Q: The target is the S1 motif domain-containing protein from Pseudanabaena sp. PCC 7367.

Target sequence: MQVAERMAIALAKTDADPNELKKTIAYLRAFADRPGAGQLYFDYLATLAKQGDKIGHSKRTRTYLQNIEVVCREFLLDYQDDVTALLQILGWAARLTRYYAEATPIEELQEMAATELRSEREEAIAAITSQHEFQVGELLDAVVTGLGKGNKVTFEILGTVRLTEKEPKHAKKLTEGQAVKVSVVALREDGSLRKVKYVP

Starting minibinder: NPPDGLLPRQEQDEIVEGLIAFFREILADIPKTPESKENLIEFFQELLPLHGGISKEVSDEFTRRLRAIAAAQ

A model of the two together, with the target as the first chain:
């Protein structure tokens, strides 16, 4: 339920037609009994995003399908091997997307999505800060969650705290998802992490 | 040379029947022009290999069936 609601808010925020989402669910349902049905569904979405305007009435249809593909990958990729969960989440997401799109102005939906993500992140960061006293030089377990231009690396520490640092010597050797160690370089006045550095 | 990854013929036929049913659904909902029909056929020709394990013979038969269905409309 929680995933389906967040997915529906994201879809309603984008220019995504709930009827087009509902049509894609039919493809997954038709092949649900086959091995790898979840991967097949994502391959289908990718094909639609690439070529959907050829089989639609307008270029706006292609934009709908591209938005659907992006949102489905963002929220559902972790469920790729659980077709039952995919079908349940997609079914609820299609219903909720139509509800939000009809009942709520797009500007309000965009604010709701931004506020929800910000509040959850702020609460998670506050909980980590209140439970752990960091020290400069301390070694922490982290995961690389992003690689950016200019040798920028995003580290996720303790499951929720995210910091982006320049790593000119090491960025090209790091990969997303890699488990690494970081050392605390600086703290904020409240004792939360301000800056970390990759430890090779 | 049959690839070792070919599905049993019955499973290939089941996949094709599923795609044919889906093709008929979409064909009913698009503009009735030669261009729209050909685009839909090409789209479905890209869908079949996603399943893996489909022989060229079954793939060629699939294409012939799509064209016959489109022409009958």
């Amino acid at each position: 339920m929680q995933v389906a609601e967040r997915m529906a808010i994201a879809l309603a925020k984008t220019d995504a037609d709930p009827n087009e989402l509902k049509k894609t669910i039919a493809y997954l349902r038709a092949f649900a009994d086959r091995p790898g049905a979840g991967q097949l569904y994502f391959d289908y979405l990718a094909t639609l995003a690439k070529q959907g305007d050829k089989i639609g009435h307008s270029k706006r249809t292609r934009t709908y399908l591209q938005n659907i593909e992006v949102v489905c990958r963002e929220f559902l990729l972790d469920y790729q091997d659980d077709v039952t969960a995919l079908l349940q989440i997609l079914g609820w997401a299609a219903r909720l997307t139509r509800y939000y799109a009809e009942a709520t102005p797009i500007e309000e939906l965009q604010e709701m999505a931004a506020t929800e993500l910000r509040s959850e992140r702020e609460e998670a960061i506050a909980a980590i800060t209140s439970q752990h006293e960091f020290q400069v030089g301390e070694l922490l377990d982290a995961v690389v969650t992003g690689l950016g231009k200019g040798n920028k690396v995003t580290f996720e520490i303790l499951g929720t705290v995210r910091l982006t640092e320049k790593e000119p010597k090491h960025a090209k050797k790091l990969t997303e998802g890699q488990a690494v160690k970081v050392s605390v370089v600086a703290l904020r006045e409240d004792g939360s992490l301000r800056k970390v550095k990759y430890v090779p | 040379n049959p690839p070792d990854g070919l599905l049993p013929r019955q499973e290939q036929d089941e996949i094709v029947e599923g795609l044919i049913a889906f093709f008929r659904e979409i064909l009913a909902d698009i503009p009735k022009t030669p261009e729209s029909k050909e685009n839909l056929i090409e789209f479905f020709q890209e869908l079949l290999p996603l399943h893996g394990g489909i022989s060229k013979e079954v793939s060629d038969e699939f294409t012939r069936r799509l064209r016959a269905i489109a022409a009958a409309q």

A: All structures and effects of sequence changes here are computed predictions, not measurements.

Q: What is the expected effect of the binder substitution Gly18→Leu on binding?

A: Essentially none is expected. In helix 1, glycine only grazes the target's Phe31, while leucine rests against it, but the added hydrophobic contact brings no clear gain. The starting design remains the running best.

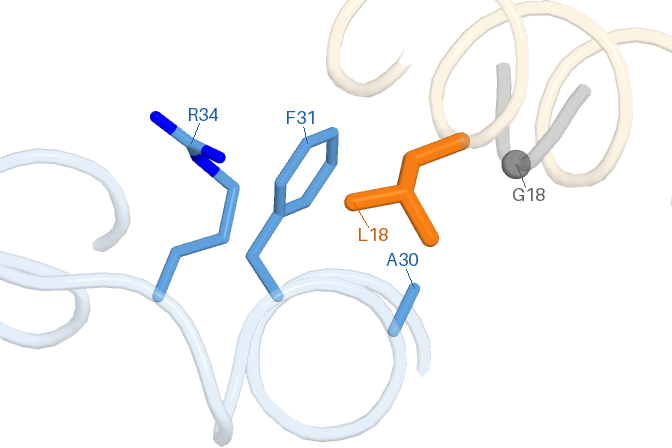
Gly18→Leu near target Ala30, Phe31 and Arg34, with the old side chain gray, the new one orange and target residues blue. These views use one predicted model apiece and draw its polar contacts as dashes; the text counts only contacts that most of the models share.

Q: Is Leu7→Phe + Phe43→Tyr + Glu46→Met favourable or unfavourable for binding?

A: Strongly unfavourable, by prediction, so none is kept. Loop position 7 skims the target's Arg34 either way. In helix 2, Phe43 nestles among target Tyr44, Thr47, Leu48 and Ile55; tyrosine loses the first two and picks up Gln51. Met46 trades a hydrogen bond to target Gln51 for packing against it and Lys54. Either helix change could be responsible.

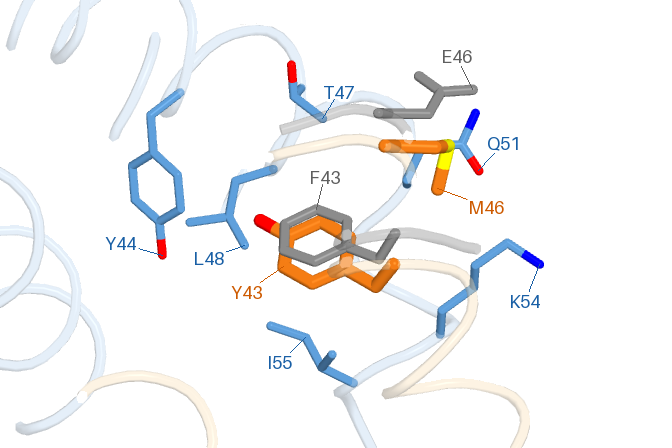
Phe43→Tyr + Glu46→Met beside target Tyr44, Thr47, Leu48, Gln51, Lys54 and Ile55.

Q: Does Leu40→Gln hurt or help binding?

A: It is predicted to help greatly, giving a new running best. Both side chains lie against the target's Ile55 from helix 2. Elsewhere, binder Asp29 gains packing with target Lys23, and binder Phe43 with target Gln51. The binder may settle differently, though the contacts at position 40 don't explain the gain.

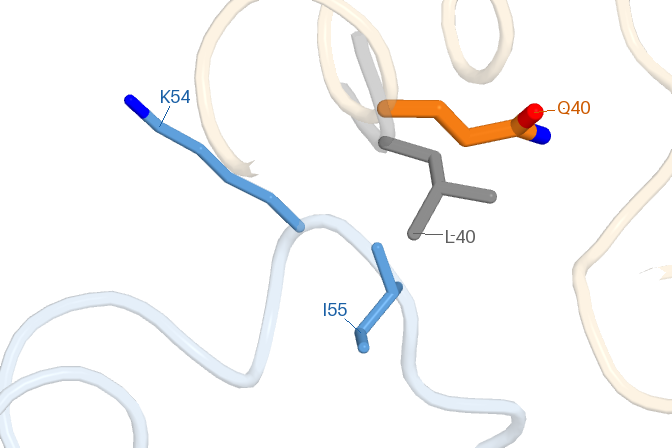
Leu40→Gln near target Lys54 and Ile55, with the old binder overlaid on the new pose.

Q: Judge the Glu25→Leu design: does binding drop?

A: No, predicted binding climbs, and this becomes the running best. The helix 1 glutamate brushes target Ala26 and Arg29; leucine brushes Lys23 and Ala26. These contacts are light, but leucine may better suit alanine and the hydrocarbon stem of lysine, and it generally favours helices.

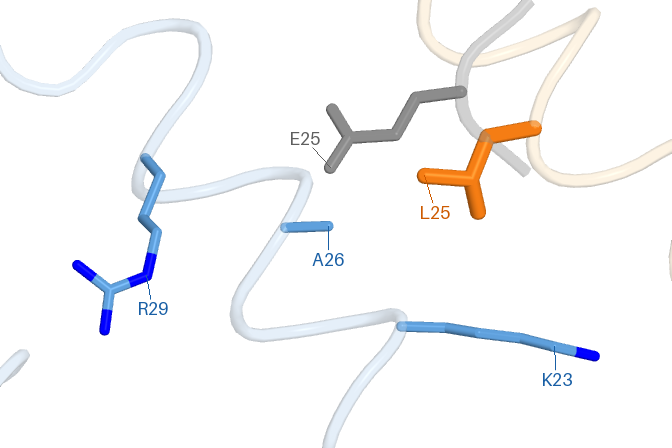
Glu25→Leu beside target Lys23, Ala26 and Arg29.

Q: Which way does Phe22→Asn + Leu47→Tyr + His51→Tyr shift affinity?

A: Sharply downward in the prediction, so the design is dropped. In the running best, helix 1's Phe22 sits against target Ala26, Tyr27 and Tyr44. On helix 2, Leu47 meets target Tyr44 and Thr47, while His51 hydrogen-bonds to target Tyr27 and touches Phe31 and Leu40. The variant has no reliable placement. Losing a ring or crowding the interface with tyrosines could each be to blame.

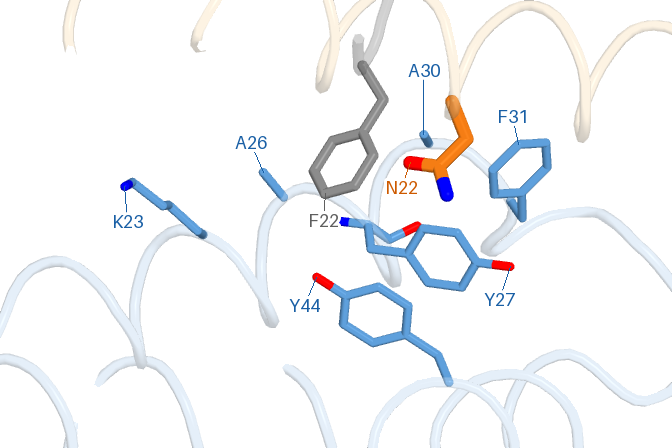
Phe22→Asn near target Lys23, Ala26, Tyr27, Ala30, Phe31 and Tyr44, with the variant overlaid on the earlier design's pose.

Q: What should Pro31→Leu + Phe43→Tyr + Leu47→Met do to binding?

A: It is expected to diminish binding greatly, and is discarded. The substitutions replace a loop proline resting on target His57 and both residues facing target Tyr44 and Thr47 from helix 2. The new pose is too uncertain to read contacts from. Tyr43 appears in a second poor design, although again not alone.

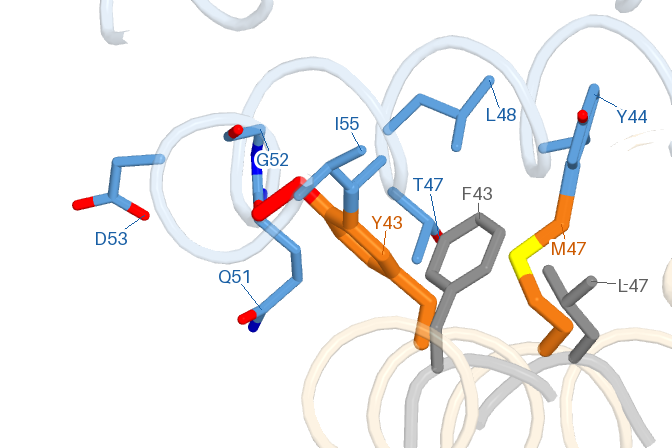
Phe43→Tyr + Leu47→Met near target Tyr44, Thr47, Leu48, Gln51, Gly52, Asp53 and Ile55.

Q: Is Glu38→Gln favourable or unfavourable?

A: Unfavourable in the model, so Glu38 stays. Neither side chain keeps contact with the target from this helix 2 position. Binder Asn39 loses its hydrogen bond to the target's Lys54 backbone, while binder Leu19, Ile26 and Asp29 gain contacts with target Tyr27, Ile55 and His57, respectively. These mixed changes leave the cause unclear.

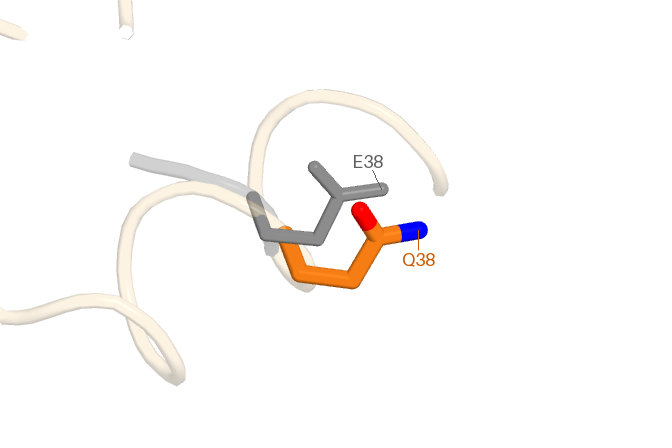
Glu38→Gln, with no target residue near enough to be drawn.

Q: Does Pro31→Ile help or hurt?

A: It is predicted to hurt, and proline is retained. Isoleucine still leans on target His57, but binder Asn39 again loses its bond to the target's Lys54 backbone. Proline's rigidity may help shape the loop between the helices.

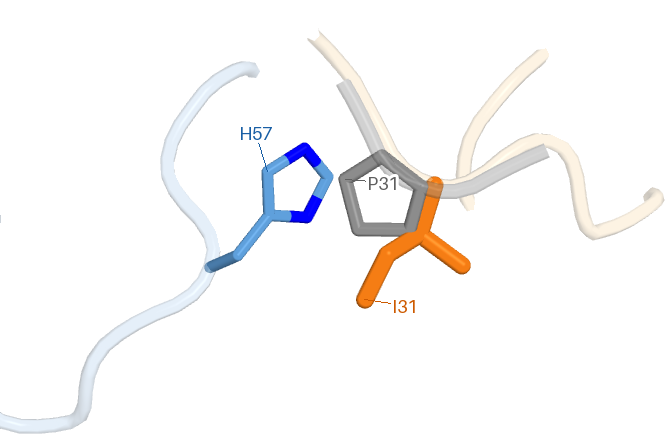
Pro31→Ile beside target His57.

Q: With Phe43→Leu, does binding drop?

A: Yes, predicted binding drops, so Phe43 stays. Leucine keeps target Gln51 and Ile55 but no longer reaches Tyr44, Thr47 or Leu48, and binder Gln40 comes away from target Ile55. Hydrophobicity alone seems insufficient; the broad ring probably fills this site better.

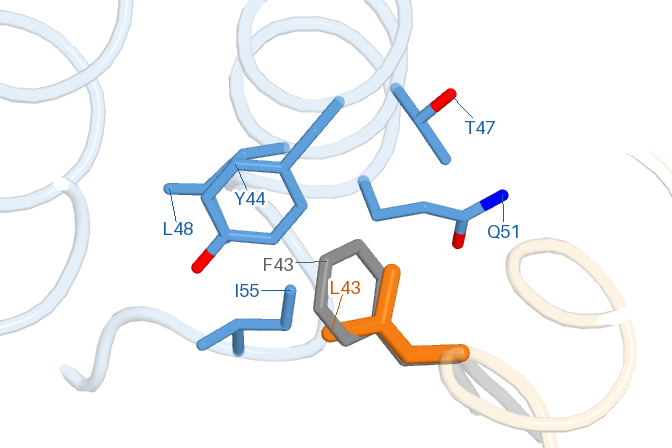
Phe43→Leu among target Tyr44, Thr47, Leu48, Gln51 and Ile55.

Q: In which direction does Phe43→Glu move affinity?

A: Affinity likely falls steeply, and the running best stands. Of the ring's partners on the target, only Leu48 remains. Binder Asn39 loses its bond to the target's Lys54 backbone, and binder Gln40 its contact with target Ile55. A charge in this largely nonpolar site probably adds a desolvation cost to the lost packing.

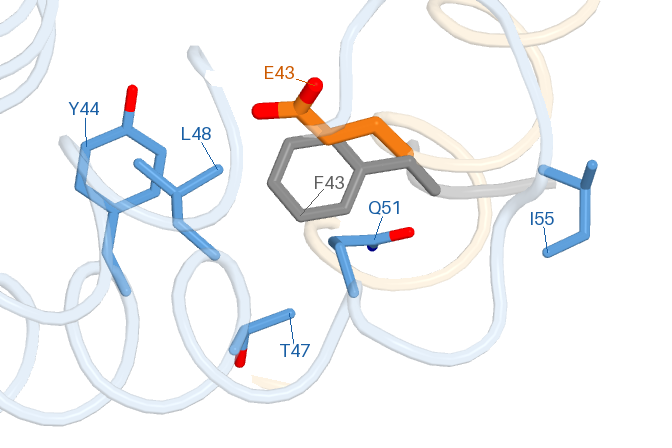
Phe43→Glu among target Tyr44, Thr47, Leu48, Gln51 and Ile55.

Q: What effect on binding is expected from Phe22→His + Ile26→Met + Gln40→Leu?

A: Binding is expected to improve, and all three enter the running best. His22 preserves the packing against target Ala26, Tyr27 and Tyr44 and adds a hydrogen bond to Tyr44. In helix 1, position 26 leaves target Lys23 and, as methionine, lightly touches Tyr44, Leu48 and Ile55. The restored Leu40 only grazes target Ile55.

Binder Leu19 and Leu25 now press on target Tyr27 and Lys23, respectively, while binder Glu42 loses a salt bridge to target Lys54. Histidine's polar ring is a plausible contributor, but no substitution can be credited alone.

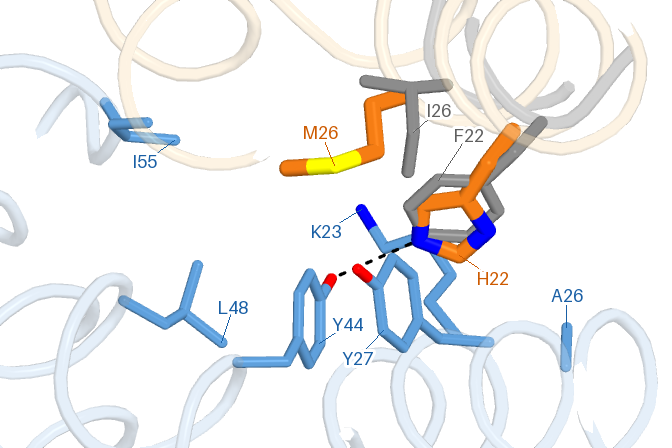
Phe22→His + Ile26→Met near target Lys23, Ala26, Tyr27, Tyr44, Leu48 and Ile55.

Q: Is Asn39→Gln favourable or unfavourable?

A: Neither; it looks neutral in the prediction, so Asn39 stays. The longer helix 2 side chain still lies against target Lys54 but gives up the hydrogen bond to its backbone. That bond seems dispensable here, so its loss may not explain the earlier declines.

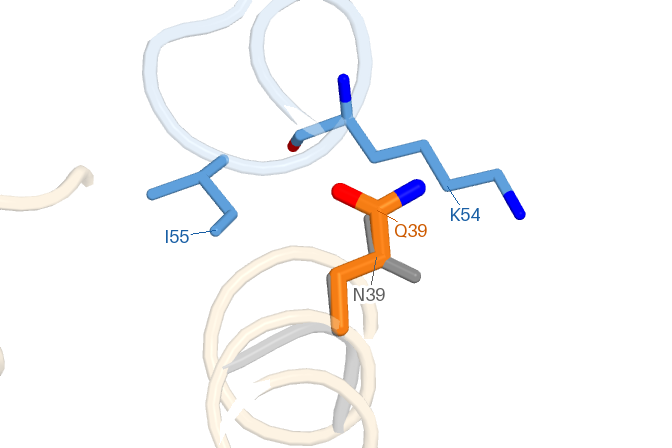
Asn39→Gln beside target Lys54 and Ile55.

Q: Does Leu25→Val + Asp29→Val + Phe43→Ile hurt or help?

A: It hurts predicted binding and is set aside. Both Leu25's packing and Asp29's salt bridge with target Lys23 disappear, though Val29, also in helix 1, makes a backbone hydrogen bond to target His57. Ile43 holds only target Gln51 and Ile55, as leucine did. Binder Ile30 and Pro31 gain target Ile55 and Gly56, respectively, apparently without compensating. The loss cannot be pinned on one substitution.

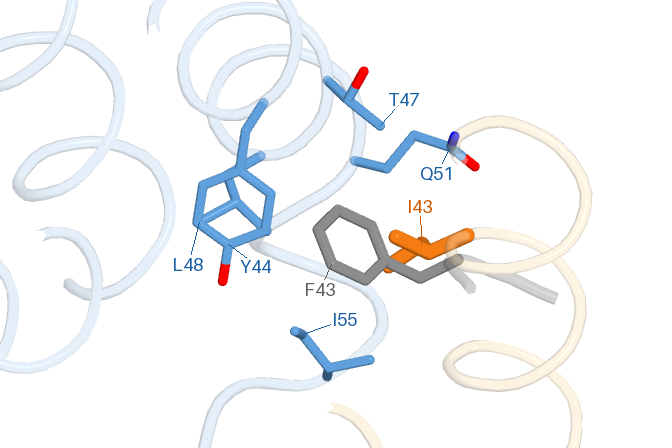
Phe43→Ile among target Tyr44, Thr47, Leu48, Gln51 and Ile55.

Q: Judge Glu46→Val: does binding drop?

A: No, it holds about steady in the model, and Glu46 stays. Valine gives up a salt bridge to target Lys50 and a hydrogen bond to Gln51, and sits against Thr47 instead. The polar links may be worth little, or the new packing may offset them.

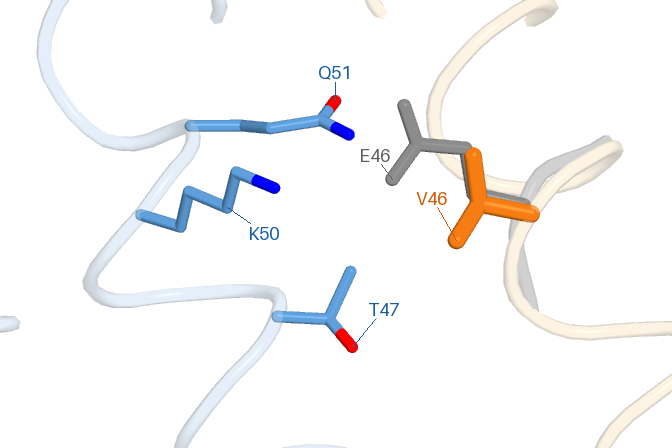
Glu46→Val beside target Thr47, Lys50 and Gln51.

Q: Which way does Leu25→Ile shift affinity?

A: Neither way; affinity is likely about unchanged, and Leu25 is kept. Both side chains rest on target Lys23, suggesting that either nonpolar shape serves.

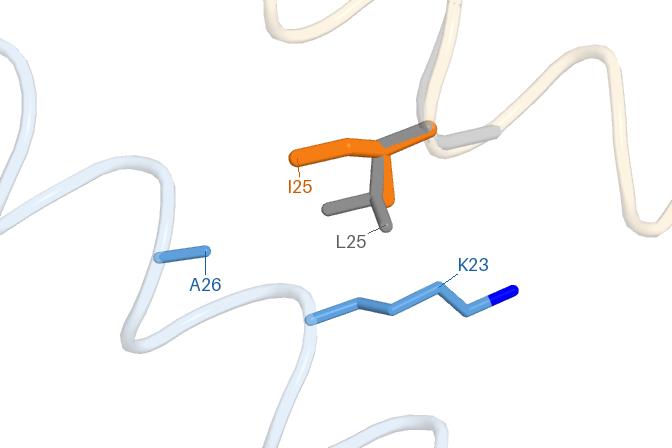
Leu25→Ile beside target Lys23 and Ala26.

Q: Which design is best overall?

A: The one carrying Phe22→His + Glu25→Leu + Ile26→Met, with position 40 back at leucine. It is predicted to bind far better than the start, with a confidently modelled interface.

Final sequence: NPPDGLLPRQEQDEIVEGLIAHFRLMLADIPKTPESKENLIEFFQELLPLHGGISKEVSDEFTRRLRAIAAAQ

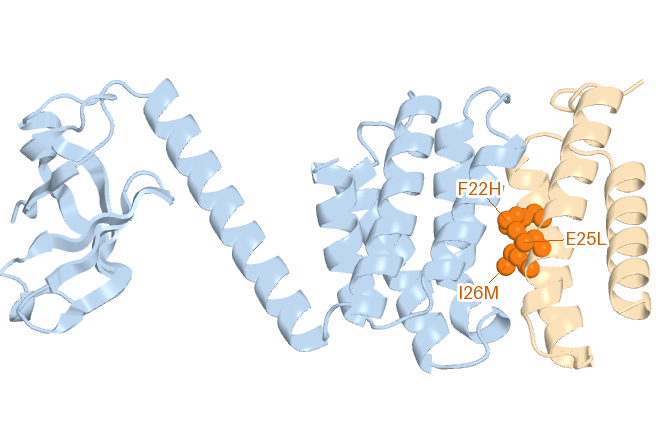
The whole final complex, with the target pale blue, the binder pale orange and side chains that differ from the start as orange spheres.

Q: What does this target want from a binder?

A: The predictions most clearly favour phenylalanine at binder position 43, spanning target Tyr44, Thr47, Leu48, Gln51 and Ile55. They also favour proline at 31 against target His57, and leucine or isoleucine at 25 against target Lys23. Position 22 suits a ring beside target Tyr27 and Tyr44, with histidine adding a hydrogen bond. Glutamine at 40 gives a large predicted gain on its own, yet the best design manages without it.

Binder Leu47, His51 and Asp29 also carry the interface, though they are only changed in combinations. Untested contacts include binder Glu11 and Ile15 with target Arg34, Leu19 with target Tyr27 and Phe31, and Leu50 with target Asp43. Positions 18, 39 and 46 each tolerate a single substitution.

The predictions argue against smaller aliphatic or acidic residues at 43, and less certainly tyrosine. They also disfavour isoleucine at 31 and glutamine at 38, even though position 38 makes no lasting contact with the target.